# Tuning a nanobody against a TetR/AcrR repressor

The starting design is a 118-residue nanobody that sits on a mostly helical face of its target, the TetR/AcrR family repressor of the nem operon from Methylohalomonas lacus. Its CDR1 and CDR2 loops meet a patch of acidic side chains and an aromatic ring, while CDR3 reaches along the neighbouring helices toward a loop. All structures and outcomes here come from a computational model, and none has been measured.

Target sequence, possibly a single domain: MTAGRPNSYEIERVIDQATQVFWRQGYQATSIADLLDATQLSRSSLYQAFSNKENLFSRCLQNYCDDLAAQLRQQLADAETGRAFIETTFMQVARGADDPQLRLGCLAMNTAIELGHEDTALAQQAHAGLQQFADIFTAAIRRGQSEQVIAATLDADALGYYLVSGMCGLRTLLKCGAGRSRAEGVARQVLAALD

Starting nanobody: QVKLEESGGGLVQAGGSLRLSCAASGRTSLIKRAGWFRQTPGKERELVAAIYLRSGTTHYADSVKGRFTISRDNAKSTVYLQMNSLKPEDTAVYYCAAREYVRYEEYWGPGTQVTVSS

Residues are numbered sequentially along each chain, without an antibody numbering scheme. Substitutions are always in the nanobody, and each variant is compared with the parent, the best design up to that point.

## 1. S29L

In CDR1, S29 rests against target Q74. What does leucine do in its place? The prediction is essentially unchanged. L29 finds no lasting contact, which suggests that the serine's contact contributes little.

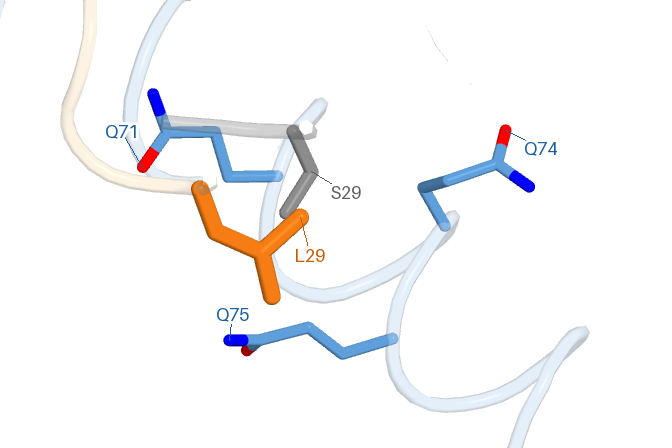
S29L beside target Q71, Q74 and Q75, with the old side chain gray, the new one orange and target residues blue. Only one of the repeated predictions is pictured each time, with dashes for its possible hydrogen bonds; the discussion ignores those that don't recur across predictions.

## 2. R54E/Y104H

R54 in CDR2 lies against target D66 and forms a salt bridge with D67. Y104 in CDR3 touches target D16 and Q20 and hydrogen-bonds to the D16 backbone. How do glutamate and histidine compare?

The variant comes out far behind in the prediction and has no reliable placement. Glutamate would plausibly be repelled by the two aspartates, though the histidine may also contribute.

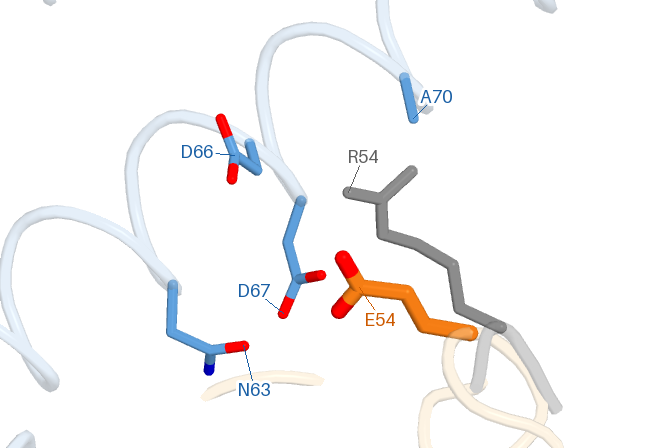
R54E laid onto the parent's pose, near target N63, D66, D67 and A70.

## 3. K32N/Y52V

K32 in CDR1 forms salt bridges with target D16 and D67. Y52 in CDR2 lies across target Y9, E12 and D16, hydrogen-bonding to D16 and the R13 backbone. What happens with two smaller residues?

Predicted binding is much weaker, and the model cannot settle on a pose. Losing the charge, the ring or both could explain it.

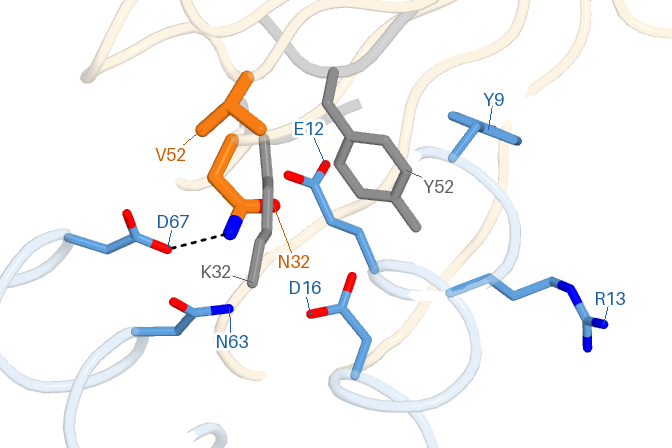
K32N/Y52V among target Y9, E12, R13, D16, N63 and D67.

## 4. S29T/Y52R

What if threonine replaces the serine by target Q74, and arginine replaces the tyrosine over target Y9, E12 and D16? This variant is predicted to bind more weakly, with an uncertain pose. Position 29 has already tolerated leucine, so suspicion falls on R52, whose charge may not compensate for the missing ring.

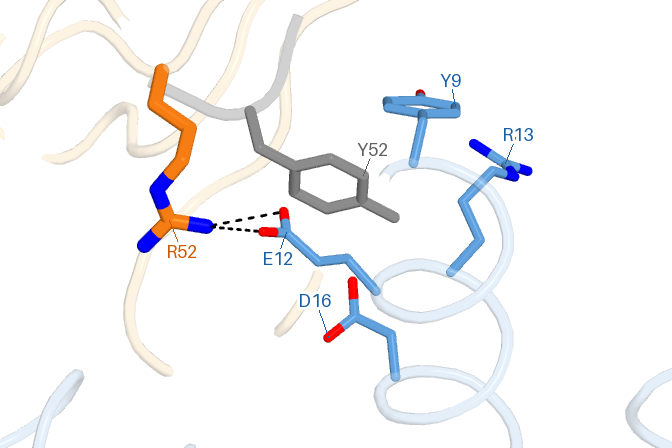
Y52R near target Y9, E12, R13 and D16.

## 5. S55H/H59L

Along CDR2, S55 hydrogen-bonds to target E12, and H59 leans on target Y9. How does the variant fare with histidine at 55 and leucine at 59?

It comes out behind in the prediction, without a dependable pose. Histidine may be too bulky for the serine's bond, or leucine may suit Y9 less well.

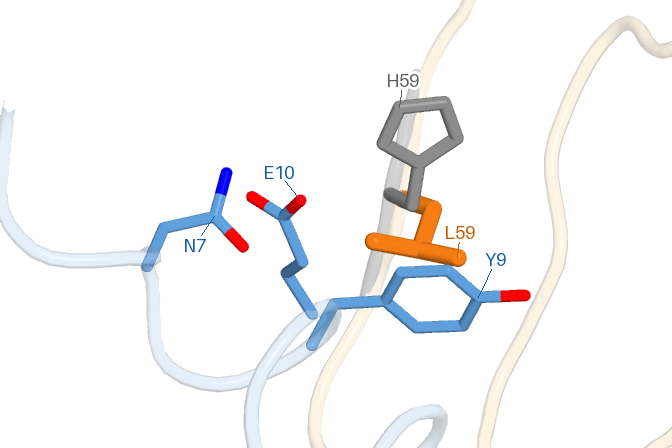
H59L laid onto the parent's pose, near target N7, Y9 and E10.

## 6. R54L/V102I

R54 pairs with target D67, while V102 in CDR3 hydrogen-bonds through its backbone to target Q101. What do leucine and isoleucine bring?

The model expects weaker binding and offers no clear placement. Leucine cannot form the salt bridge, a likely cost, but the effect of isoleucine is not separated from it.

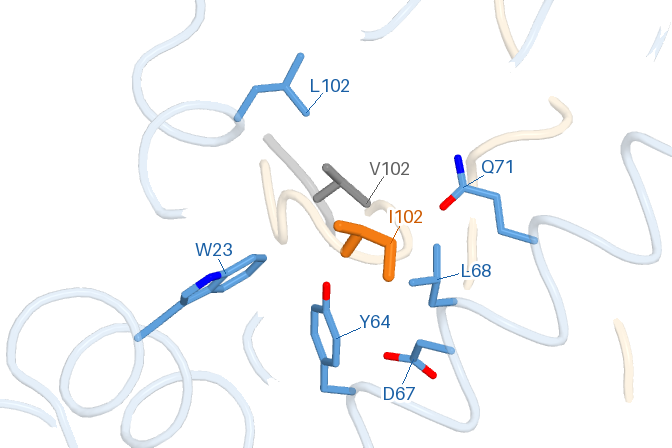
V102I near target W23, Y64, D67, L68 and Q71.

## 7. T57L

T57 in CDR2 touches target S8 and Y9 and hydrogen-bonds to E12. How does leucine behave here? It comes out behind in the prediction, leaving the pose unresolved. Leucine is larger and lacks a hydroxyl, so it probably fits this polar spot poorly.

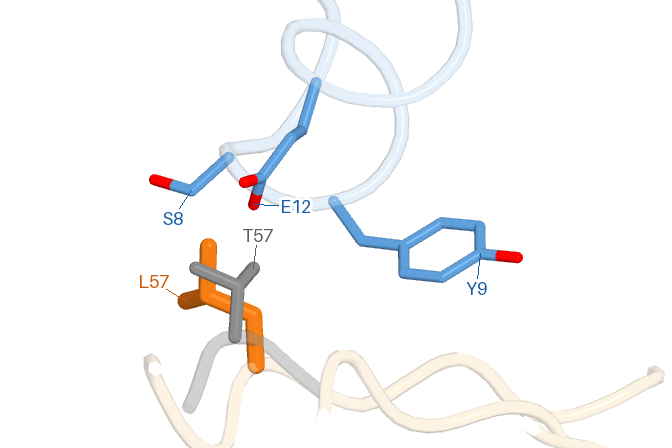
T57L beside target S8, Y9 and E12.

## 8. T57S/E106D

What follows from shortening both T57, beside target S8, Y9 and E12, and E106, a CDR3 residue with no stable target contact? The variant is predicted to bind more tightly and becomes the parent.

S57 keeps the threonine's contacts, including the bond to E12, and D106 stays clear of the target. These contacts explain neither the gain nor which substitution supplies it.

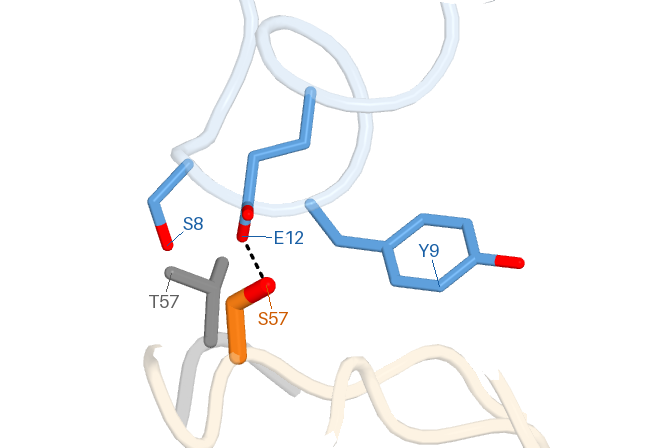
T57S beside target S8, Y9 and E12.

## 9. Y52N

In the new parent, Y52 covers target Y9, E12 and D16 and hydrogen-bonds to D16. What does asparagine make of this site? The variant falls far behind in the prediction, with no convincing pose. This lone substitution suggests that hydrogen-bonding ability is insufficient without the tyrosine's reach and broad surface.

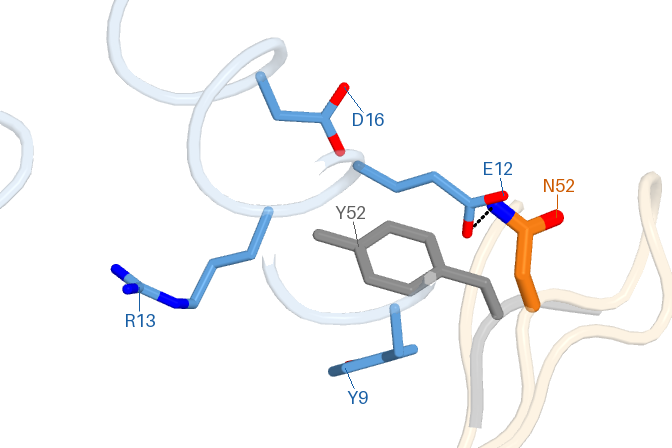
Y52N near target Y9, E12, R13 and D16.

## 10. K32Q

K32 links target D16 and D67 through salt bridges. How does neutral glutamine compare? It is predicted to bind much more weakly.

Q32 only grazes the two aspartates. Nanobody Y101 exchanges its packing on target D67 for Y64, and S57 loses target S8. A positive charge between the acids appears to anchor the interface.

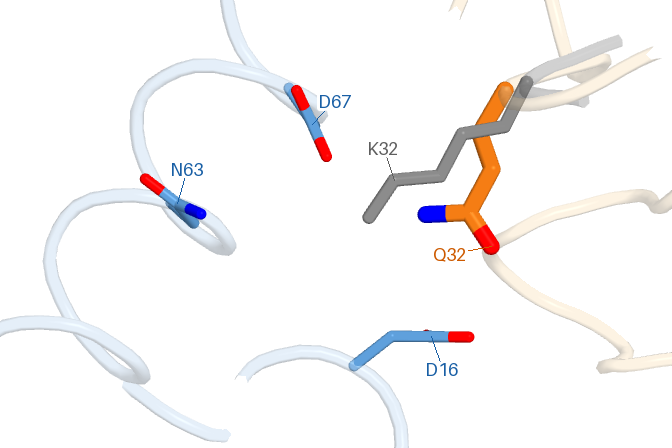
K32Q near target D16, N63 and D67.

## 11. V102R/Y104F

V102 makes a backbone hydrogen bond to target Q101, while Y104 touches target Q20 and bonds to the D16 backbone. What changes with arginine and phenylalanine? The pair comes out ahead in the prediction and is carried forward.

R102 retains the backbone bond, lies against target W23, Y64 and L68, and hydrogen-bonds to Q71. F104 nestles among target Q20, W23, R24, Q101 and L104, adding its own backbone bond to Q101. Nanobody R103 also gains contact with Q101, while S29 and R33 lose target Q74 and Y9, respectively. Fuller CDR3 packing probably explains the gain, though neither substitution can be credited alone.

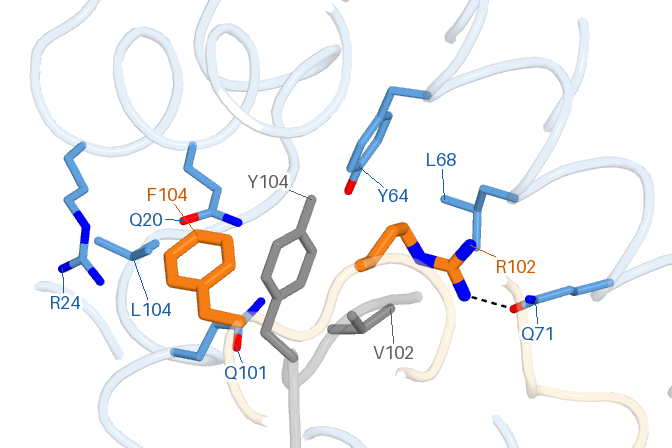
V102R/Y104F among target Q20, R24, Y64, L68, Q71, Q101 and L104.

## 12. S57Q

S57 sits against target S8 and Y9 and bonds to E12. What is the effect of a longer polar side chain? Predicted binding drops sharply.

Q57 still touches S8 and Y9 but misses the E12 bond, and nanobody R102 loses its backbone bond to target Q101. Taken with T57L, this points to a need for a small hydroxyl side chain.

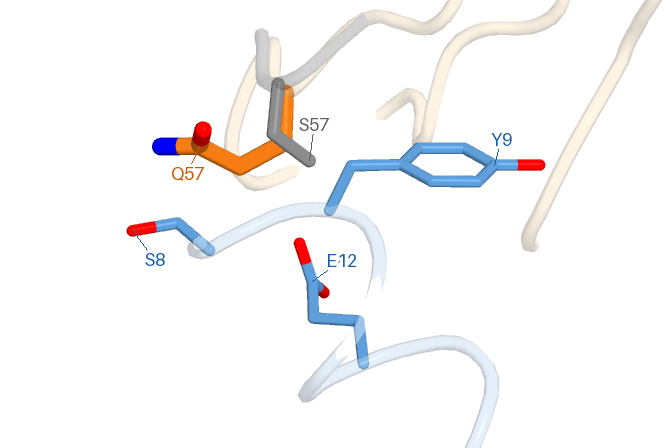
S57Q beside target S8, Y9 and E12.

## 13. R27I/F104K

R27 in CDR1 merely brushes target Q75 and Q92, whereas F104 occupies the site around target W23 and R24. How do isoleucine and lysine fare?

They come out far behind in the prediction, and no trustworthy pose emerges. Lysine is the likelier cause, since it removes a well-packed ring and would bring positive charge near R24.

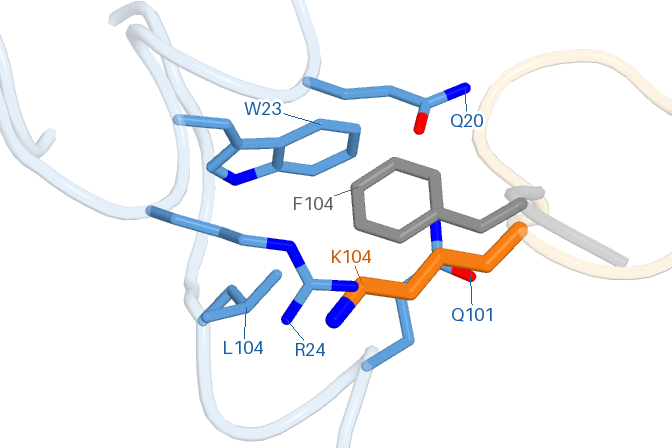
F104K laid onto the parent's pose, near target Q20, W23, R24, Q101 and L104.

## 14. R102K/F104Y

R102 rests on target W23, Y64 and L68 and bonds to Q71 and Q101, with F104 nearby against target Q20 and R24. What about lysine and a return to tyrosine?

The variant is predicted to bind far more weakly, with its placement in doubt. Lysine may fit the hydrophobic surface poorly, or the restored hydroxyl may disturb the ring's packing.

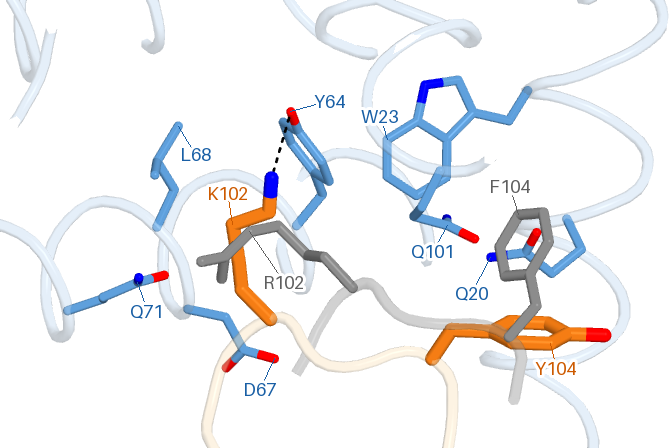
R102K/F104Y among target Q20, W23, Y64, D67, L68, Q71 and Q101.

## 15. R54Y/F104L

R54 pairs with target D67, and F104 fills the site by target W23. What if the first becomes aromatic and the second aliphatic? The prediction puts this variant far behind.

The pose shifts: Y54 meets target A70 and R73, and the new leucine moves to target D16, Q17 and Q20. Nanobody K32 and R33 now pair with target E12, but K32 loses its D16 salt bridge and Y52 loses target Y9 and the R13 backbone. The new contacts apparently cannot replace the old, though either substitution could drive the shift.

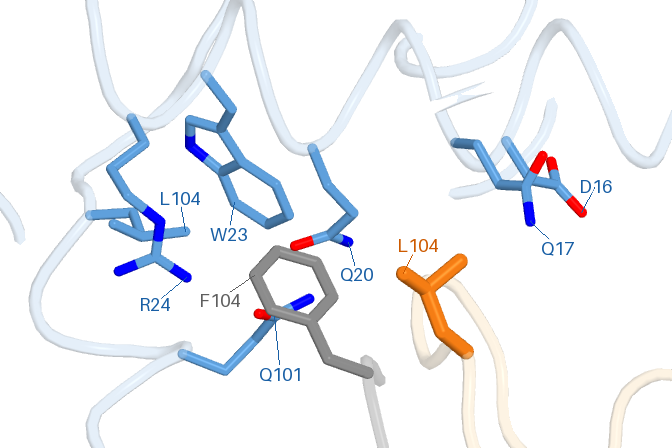
F104L near target D16, Q17, Q20, W23, R24, Q101 and L104.

## 16. Y52E/R103K

Y52 spans target Y9, E12 and D16, while R103 in CDR3 pairs with target D99 and touches Q101. Where do glutamate and lysine leave the design?

It ends up far behind in the prediction and lacks a credible pose. Lysine preserves its position's charge, so the stronger suspect is E52, which removes the ring and would face two acids.

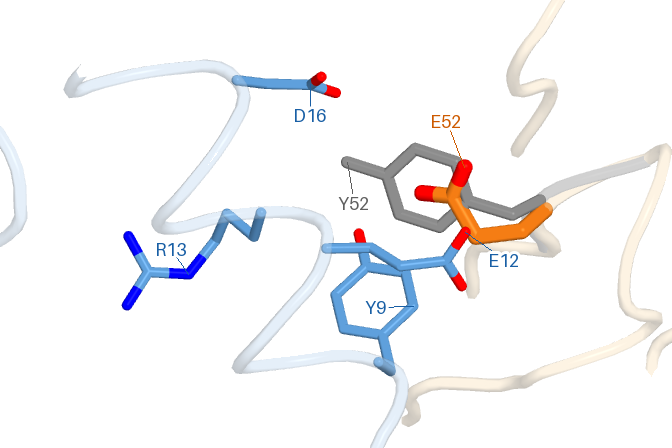
Y52E laid onto the parent's pose, near target Y9, E12, R13 and D16.

## 17. R102L

R102 lies on target W23, Y64 and L68, with bonds to Q71 and Q101. How does leucine compare? This variant is predicted to bind more tightly and takes over as the parent.

L102 keeps the backbone bond to Q101 and fits against target Y64, D67 and L68. In CDR1, L30 gains target A70 and Q74, and K32 adds packing on D67. The site seems to reward a well-fitting hydrophobic side chain more than a charge or the Q71 bond.

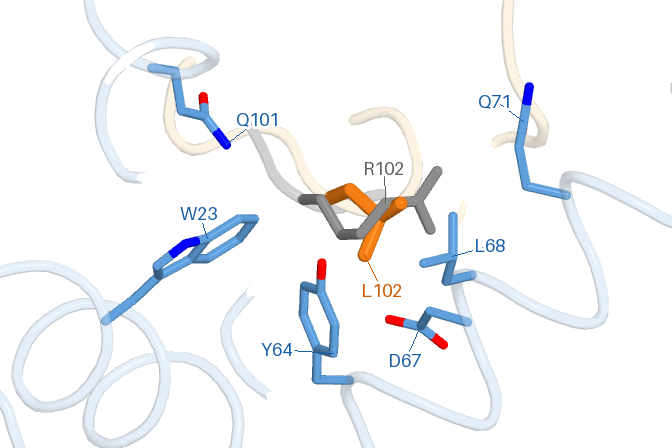
R102L among target W23, Y64, D67, L68, Q71 and Q101.

## 18. S29L

In this parent, S29 hydrogen-bonds to target Q71. What does leucine do in this setting? The two designs are about level in the prediction, so the parent stays. L29 makes no persistent contact, suggesting that the serine's bond is dispensable.

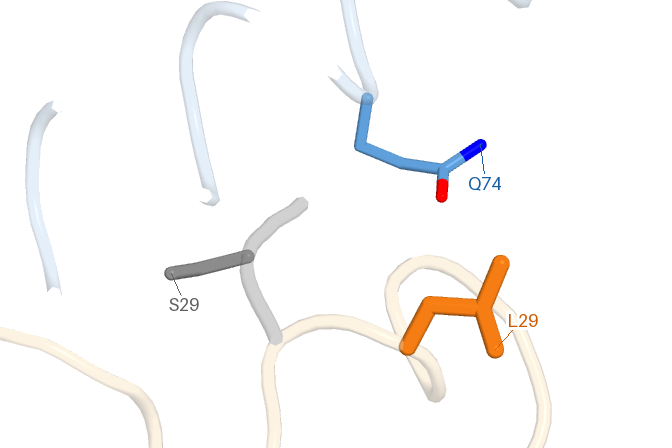
S29L near target Q74, with the parent laid onto the variant's pose.

## What this target wants

The best design is variant 17, carrying T57S/V102L/Y104F/E106D. It comes out far ahead of the start in the prediction, with a confidently modelled interface.

Final nanobody: QVKLEESGGGLVQAGGSLRLSCAASGRTSLIKRAGWFRQTPGKERELVAAIYLRSGSTHYADSVKGRFTISRDNAKSTVYLQMNSLKPEDTAVYYCAAREYLRFEDYWGPGTQVTVSS

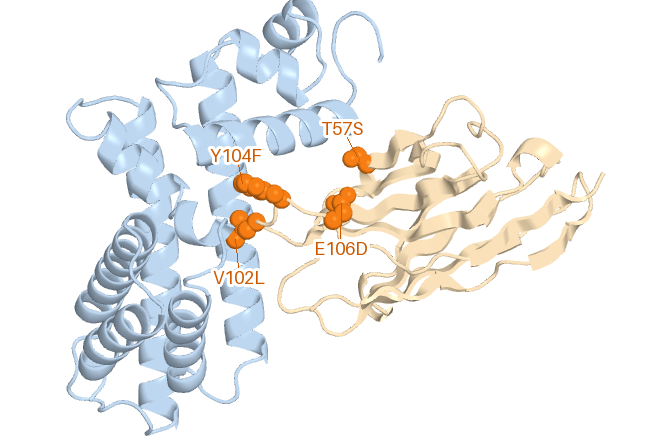
The final complex, with the target pale blue, the nanobody pale orange and the side chains that differ from the start as orange spheres.

On the acidic patch, the predictions favor K32 between target D16 and D67, tyrosine at 52 across target Y9, E12 and D16, and a small hydroxyl residue at 57 bonding to E12. Single substitutions support each choice. Paired ones give weaker support for keeping R54 by target D67, S55 by E12 and H59 on Y9.

In CDR3, they favor leucine at 102 against target Y64 and L68 and, less directly, phenylalanine at 104 by target W23 and R24. Both backbones bond to target Q101, while R103 pairs with D99. Position 29 accepts serine or leucine.

The predictions argue against neutralizing K32, removing the ring at 52 or enlarging residue 57. More tentatively, they discourage acidic side chains facing the target's acids and nonaromatic residues at 104.